Q: Which surface of the target does this nanobody cover? The target is a DUF6916 domain-containing protein.

Target sequence: MLDPALFSRQLTWADALRFVDQQVVVYVPAASGVAEIPLMVHSVTESPAAPGTHQFAISFQGPPNGPMAQGTYRLRHPELGDFAVFMTPMAQKADGFLYEACFSHVV

Starting nanobody: EVQLVESGGGLVQPGRSLTLSCAASGFAVSYQVMGWYRQAPGKQRELVAAIRREEIAYADSVKGRFTISRDNAKNSIYLQMNSLRPEDTALYYCAAVRDGIYGPYWGQGTQVTVSS

Predicted complex (target, then binder):
Amino acid sequence: MLDPALFSRQLTWADALRFVDQQVVVYVPAASGVAEIPLMVHSVTESPAAPGTHQFAISFQGPPNGPMAQGTYRLRHPELGDFAVFMTPMAQKADGFLYEACFSHVV
Amino acid sequence: EVQLVESGGGLVQPGRSLTLSCAASGFAVSYQVMGWYRQAPGKQRELVAAIRREEIAYADSVKGRFTISRDNAKNSIYLQMNSLRPEDTALYYCAAVRDGIYGPYWGQGTQVTVSS
């Protein structure tokens, strides 16, 4: 269950840069409570955007037992704390699943 | 061909200053997110400072001591490091997050050693 306050927290362009080379944790509802899924940040990419907005994509490498379904999850960054992040499974790789989260940031 | 070439690292005493330079080729720094990261032995690479257009961000540990800047004519970014401390010892990397390209793209790094 997501804390409503997390929906108002923006992940800014500067925040996205702090994801590079980091491991994060996603919290997934499970029958016995909450499962913690470790993800390694795979890449950070800026996308073209309308004036007054920044668009960024962060991709994550997750474990082979998956995938997590598409949806919004609580993600914990080791320094920045928690964000509500919409994640999409993108690919199966040899050592797990690749996920993507896209962010739009009004400046 | 895209290249990032860092320079300006070295051995300095605590409290002294250094300026790092990163010359870019193959793209224009003015249109990209550019930054400095550092990696100390046994640690993960971490953001130090970044610049996007006129917006600048710093890691908390360097605010007030380090200044990132960009010179579009020289297609370069710089990191002015003042009041250096032993904990600033690391391999410093120039990085670019290019539009539409999975990144960051990394330079080879320049070593900064602050020895008491």

A: It covers a helical patch around target W13, L17 and R18, a loop around V20 and D21, and strand residues including S43 to E46 and H54. Numbering runs sequentially along each chain, not by an antibody scheme. Every structure and outcome here is computed, and no binding has been measured.

Q: The starting design is the current lead. In round 1, do A57->F and R98->V leave binding intact?

A: No, predicted binding is severely impaired, and the variant cannot be placed reliably on the target. Binder A57 in CDR2 only grazes target W13 and A14, as R98 in CDR3 does target T45 and E46, so the contacts don't explain the loss.

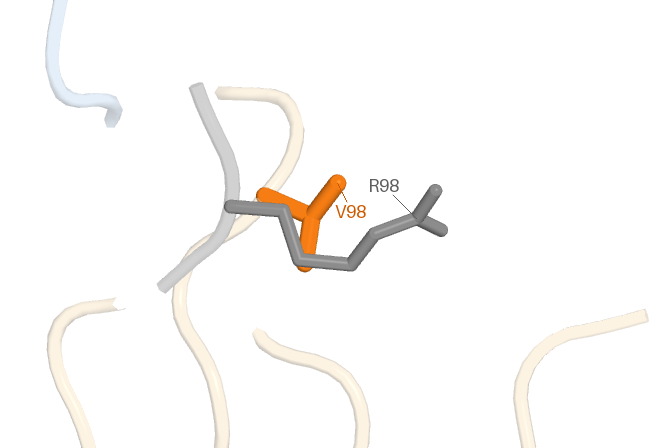
R98->V is overlaid on the lead's pose, old side chain gray and new orange; target residues, blue in close-ups, are too distant to appear here. Each close-up shows one of several predicted models, with close polar atoms joined by dashes; only those that persist from model to model count as bonds in the text.

Q: Should the variant with I51->V and R52->Y bind worse than the current lead?

A: Yes, it is expected to bind far worse, with no dependable pose. In CDR2, I51 only brushes target W13, but R52 lies against target W13 and H54, hydrogen-bonds to H54 and forms a salt bridge with target E46. Tyrosine lacks the positive charge, a likely cause, though the substitutions aren't separated.

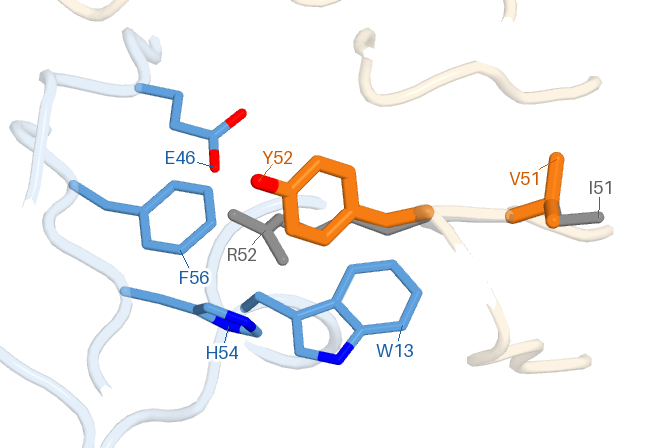
R52->Y and I51->V are overlaid on the lead's pose beside target W13, E46, H54 and F56.

Q: Is the variant with R52->Y and D99->Y a stronger or weaker binder?

A: Much weaker in the prediction, again without a settled pose. D99 in CDR3 rests against target P48 in the lead. The recurrence of R52->Y points to the lost arginine and leaves the effect of D99->Y unknown.

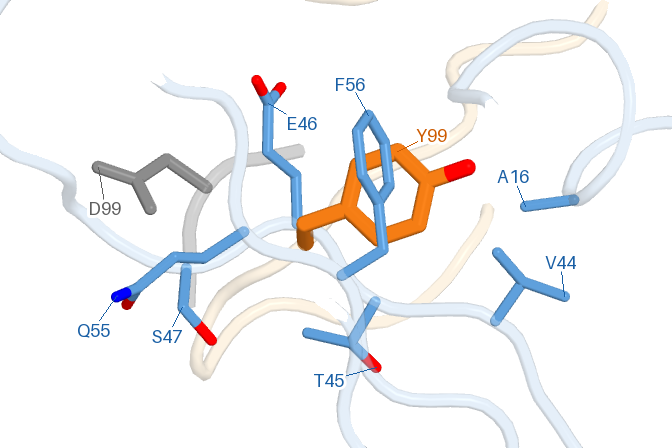
D99->Y is overlaid on the lead's pose near target residues including V44, T45 and E46.

Q: Do V97->L and Y102->P leave binding intact?

A: Yes, and predicted binding improves greatly, making this the current lead. In CDR3, V97 meets target T45, whereas the longer leucine reaches target L17. Y102 lies against target S43, while proline only skims S43 to T45. Leucine may supply a better hydrophobic match and proline may stiffen the loop, but neither can be credited alone.

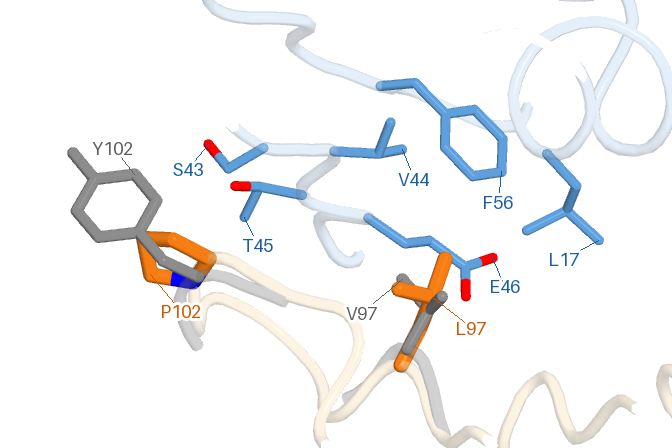
V97->L and Y102->P appear with target L17, S43 to E46, and F56.

Q: Should G103->Y with P104->Y bind worse than this lead?

A: Yes, far worse by prediction, with no trustworthy placement. Binder G103 makes a backbone-to-backbone hydrogen bond with target V44, and P104 sits against target V20. Two bulky rings probably cannot fit where CDR3 approaches so closely.

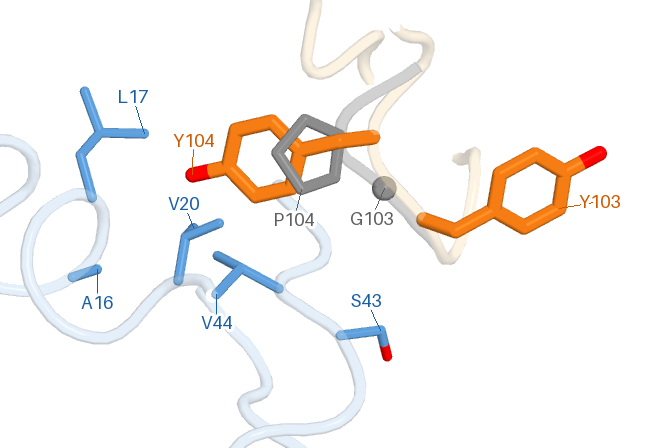
G103->Y and P104->Y are overlaid on the lead's pose near target L17, V20 and V44.

Q: In round 6, do A59->G and D99->P give a stronger or weaker binder?

A: Stronger, as modelled, and both substitutions join the current lead. Binder position 59 gives up a faint contact with target R18, while neighbouring D60 gains a salt bridge to it. Binder D99 touches target P48 but sits near the negative target E46; the uncharged proline merely grazes E46. Better charge pairing at either site could explain the gain.

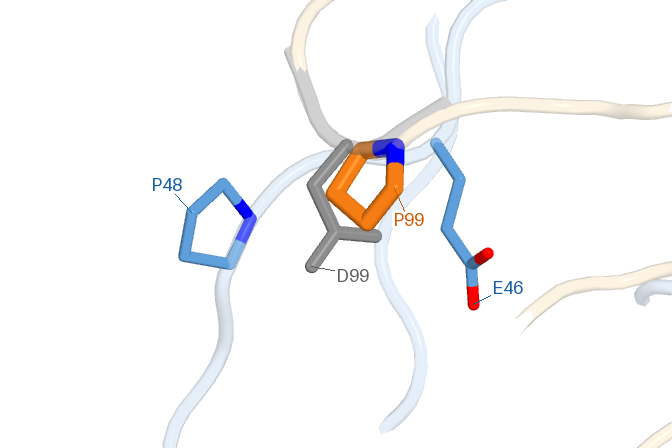
D99->P appears with target E46 and P48.

Q: Do E55->M and A57->L leave binding intact?

A: No, they impair predicted binding. Binder E55 lies against target W13 and hydrogen-bonds to it, whereas methionine finds no lasting contact. Binder L57 gains packing against target A14 and L17, but A50 and R52 lose theirs against target W13, among other shifts. The added hydrophobic contact apparently cannot offset a looser hold on the tryptophan.

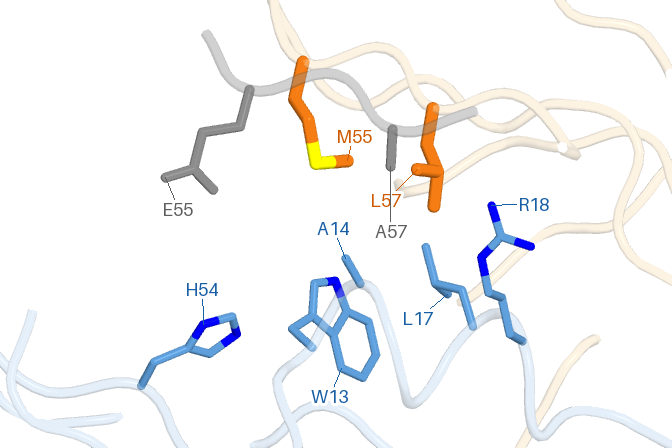
E55->M and A57->L appear with target W13, A14, L17, R18 and H54.

Q: Should V33->G with G103->S bind worse than the current lead?

A: Yes, it is predicted to be far worse, and its position is uncertain. V33 in CDR1 nestles against target W13 and L17, and glycine has no side chain to fill that space. Serine may also disturb the backbone pairing with target V44, so either substitution could be responsible.

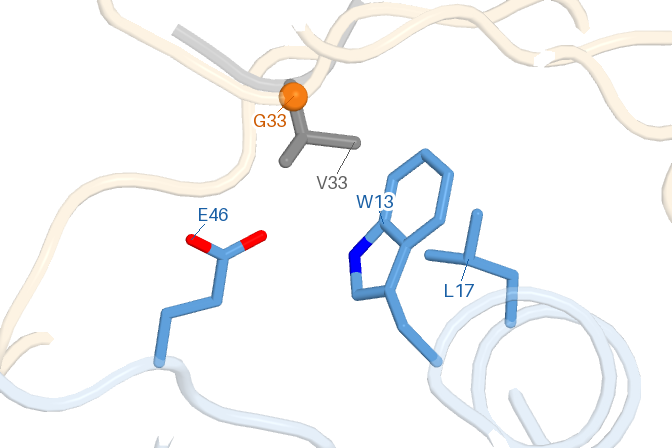
V33->G appears with target W13, L17 and E46.

Q: Is the variant with V33->I and I101->E stronger or weaker?

A: Neither, it is computed to be about on par, so the lead stays. Binder I33 keeps target W13 and L17 and also reaches F56, but binder L97 loses its contact with target L17, perhaps an even trade. Binder position 101 only skims target V44 and T45 with either side chain.

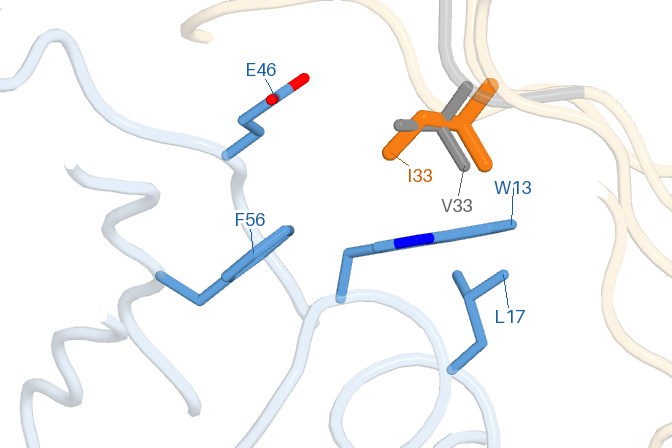
V33->I appears with target W13, L17, E46 and F56.

Q: In round 10, do A50->L and I56->V leave binding intact?

A: No, predicted binding falls sharply, and no reliable pose emerges. In CDR2, the small A50 fits against target W13, which I56 hardly reaches. Leucine may crowd that ring, though its effect isn't isolated.

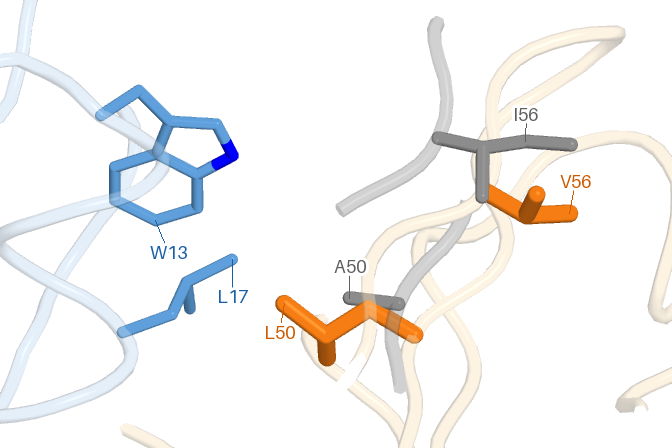
A50->L and I56->V appear with target W13 and L17.

Q: Should R52->Q with E55->W bind worse?

A: Yes, far worse in the model, with no convincing placement. Both original residues lie against target W13. Glutamine cannot form the salt bridge to target E46, and tryptophan cannot accept a hydrogen bond as glutamate does, so both losses plausibly matter.

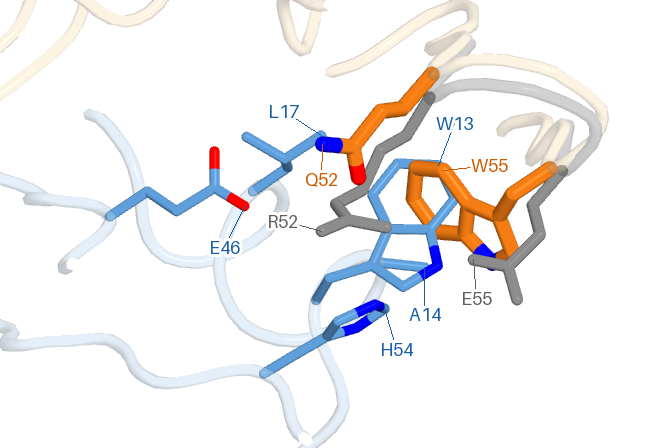
R52->Q and E55->W are overlaid on the lead's pose near target W13, E46 and H54.

Q: Do I56->T and I101->E make a stronger or weaker binder?

A: Neither, the prediction is about level, and the lead is unchanged. Before and after, binder position 56 just brushes target W13, and 101 does the same with target V44 and T45. Such marginal contacts probably explain why polar side chains are tolerated.

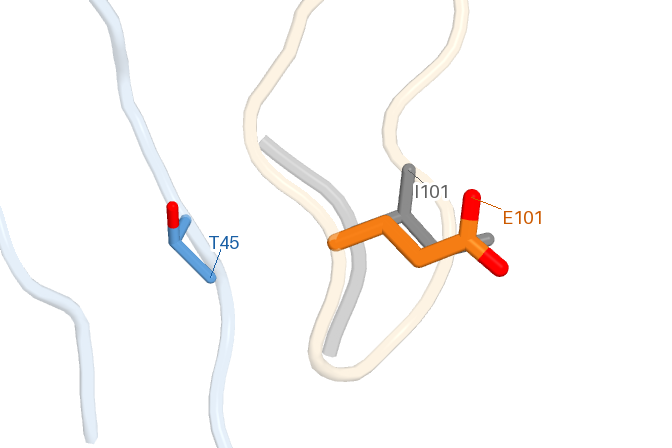
I101->E appears with target T45.

Q: Do V33->I and G100->N leave binding intact?

A: Yes, predicted binding is essentially untouched, and neither is carried forward. Binder I33 again adds target F56 while L97 loses target L17. Binder N100 keeps glycine's backbone hydrogen bond with target E46, suggesting that this position has room for a side chain.

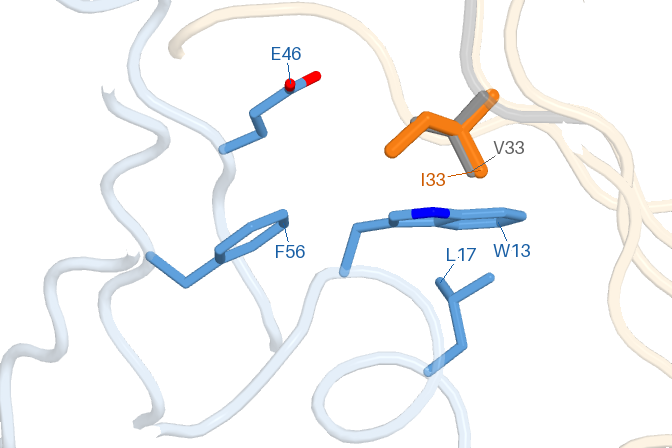
V33->I is shown among target W13, L17, E46 and F56.

Q: In round 14, should I101->T with G103->T bind worse than the current lead?

A: Yes, it is expected to be far worse, with no well-defined pose. Binder position 101 is peripheral and tolerates glutamate, so suspicion falls on G103->T. A branched side chain may prevent the backbone from pairing with target V44.

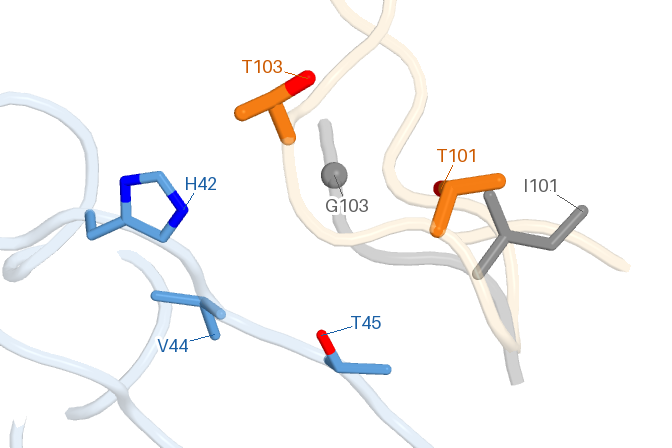
I101->T and G103->T appear with target H42, V44 and T45.

Q: Is the variant with R52->L and G103->R stronger or weaker?

A: Much weaker by prediction, and its placement is unresolved. Leucine cannot make the polar bonds of binder R52 to target E46 and H54, while a long arginine replaces the glycine beside target V44. Either change might be enough.

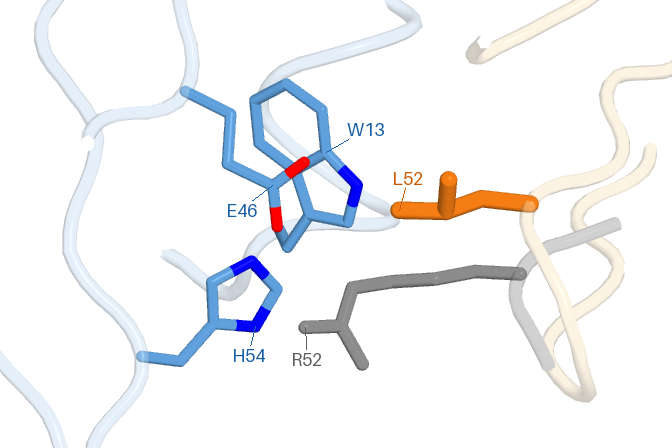
R52->L appears with target W13, E46 and H54.

Q: Do R52->H and G103->V leave binding intact?

A: No, modelled binding is badly impaired, with no credible pose. Histidine is shorter than arginine and mostly neutral, so it is probably a poor partner for target E46. Valine may obstruct the approach to target V44 as well.

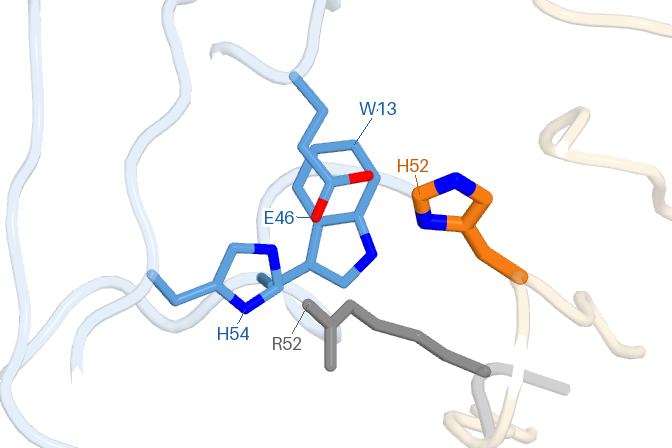
R52->H appears with target W13, E46 and H54.

Q: Should P99->R with P104->L bind worse?

A: Yes, it is predicted to bind worse. Binder position 99 still grazes target E46 and 104 still rests on target V20, so the contacts offer no explanation. Losing two prolines may make CDR3 more flexible.

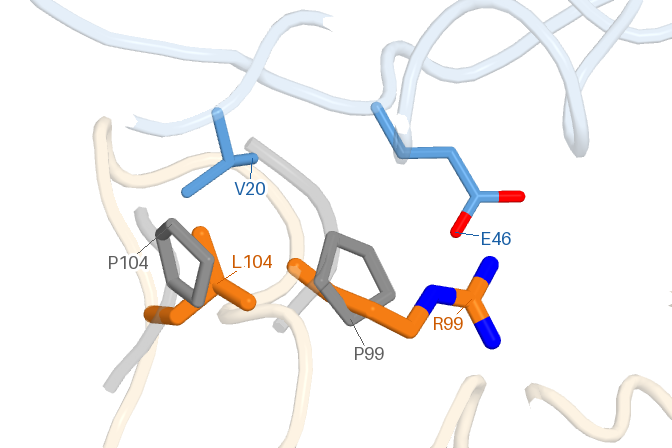
P99->R and P104->L appear with target V20 and E46.

Q: Is the variant with I56->A and A57->Y stronger or weaker?

A: Neither, it is modelled about on par, and the lead stands. Binder A56 drops a faint contact with target W13, while Y57 spreads over target W13, A14 and L17. Losses elsewhere, including binder V33 on target L17 and A50 on target W13, may cancel that gain. Tolerance of a ring here hints that R98->V drives the loss in round 1, although the backgrounds differ.

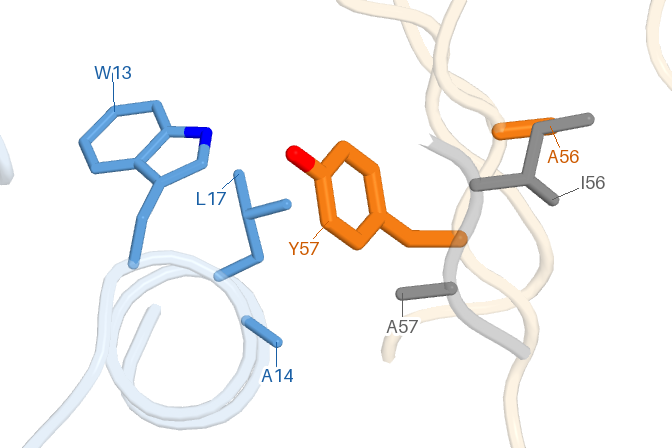
I56->A and A57->Y appear with target W13, A14 and L17.

Q: Which design ranks best overall?

A: The round 6 design, carrying A59->G, V97->L, D99->P and Y102->P: EVQLVESGGGLVQPGRSLTLSCAASGFAVSYQVMGWYRQAPGKQRELVAAIRREEIAYGDSVKGRFTISRDNAKNSIYLQMNSLRPEDTALYYCAALRPGIPGPYWGQGTQVTVSS

It is predicted to bind far better than the start, with moderate confidence in the modelled interface.

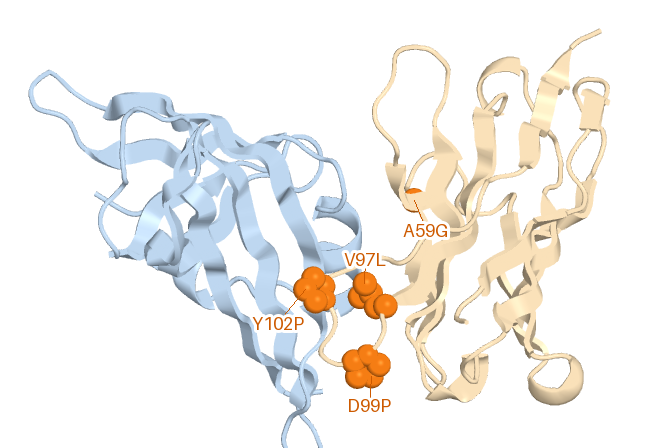
The whole final complex shows the target pale blue and the binder pale orange, with side chains that differ from the start as orange spheres.

Q: What does this target want from a binder?

A: The predictions favor a snug hydrophobic fit around target W13 and L17: valine or isoleucine at binder position 33, a small A50, and L97. They also favor the positive binder R52 facing target E46 and H54, and E55 hydrogen-bonding to target W13. In the framework, R45 and D60 form salt bridges with target D21 and R18 respectively, while Y37 and W106 cover target V20, though no substitution tests these four.

In CDR3, they favor G103 for backbone pairing with target V44, and prolines at 99, 102 and 104. Binder positions 56 and 101 appear permissive. Because the substitutions come in pairs, these preferences are inferences, but the predictions argue against replacing binder R52 or G103, enlarging A50, or placing a negative charge beside target E46.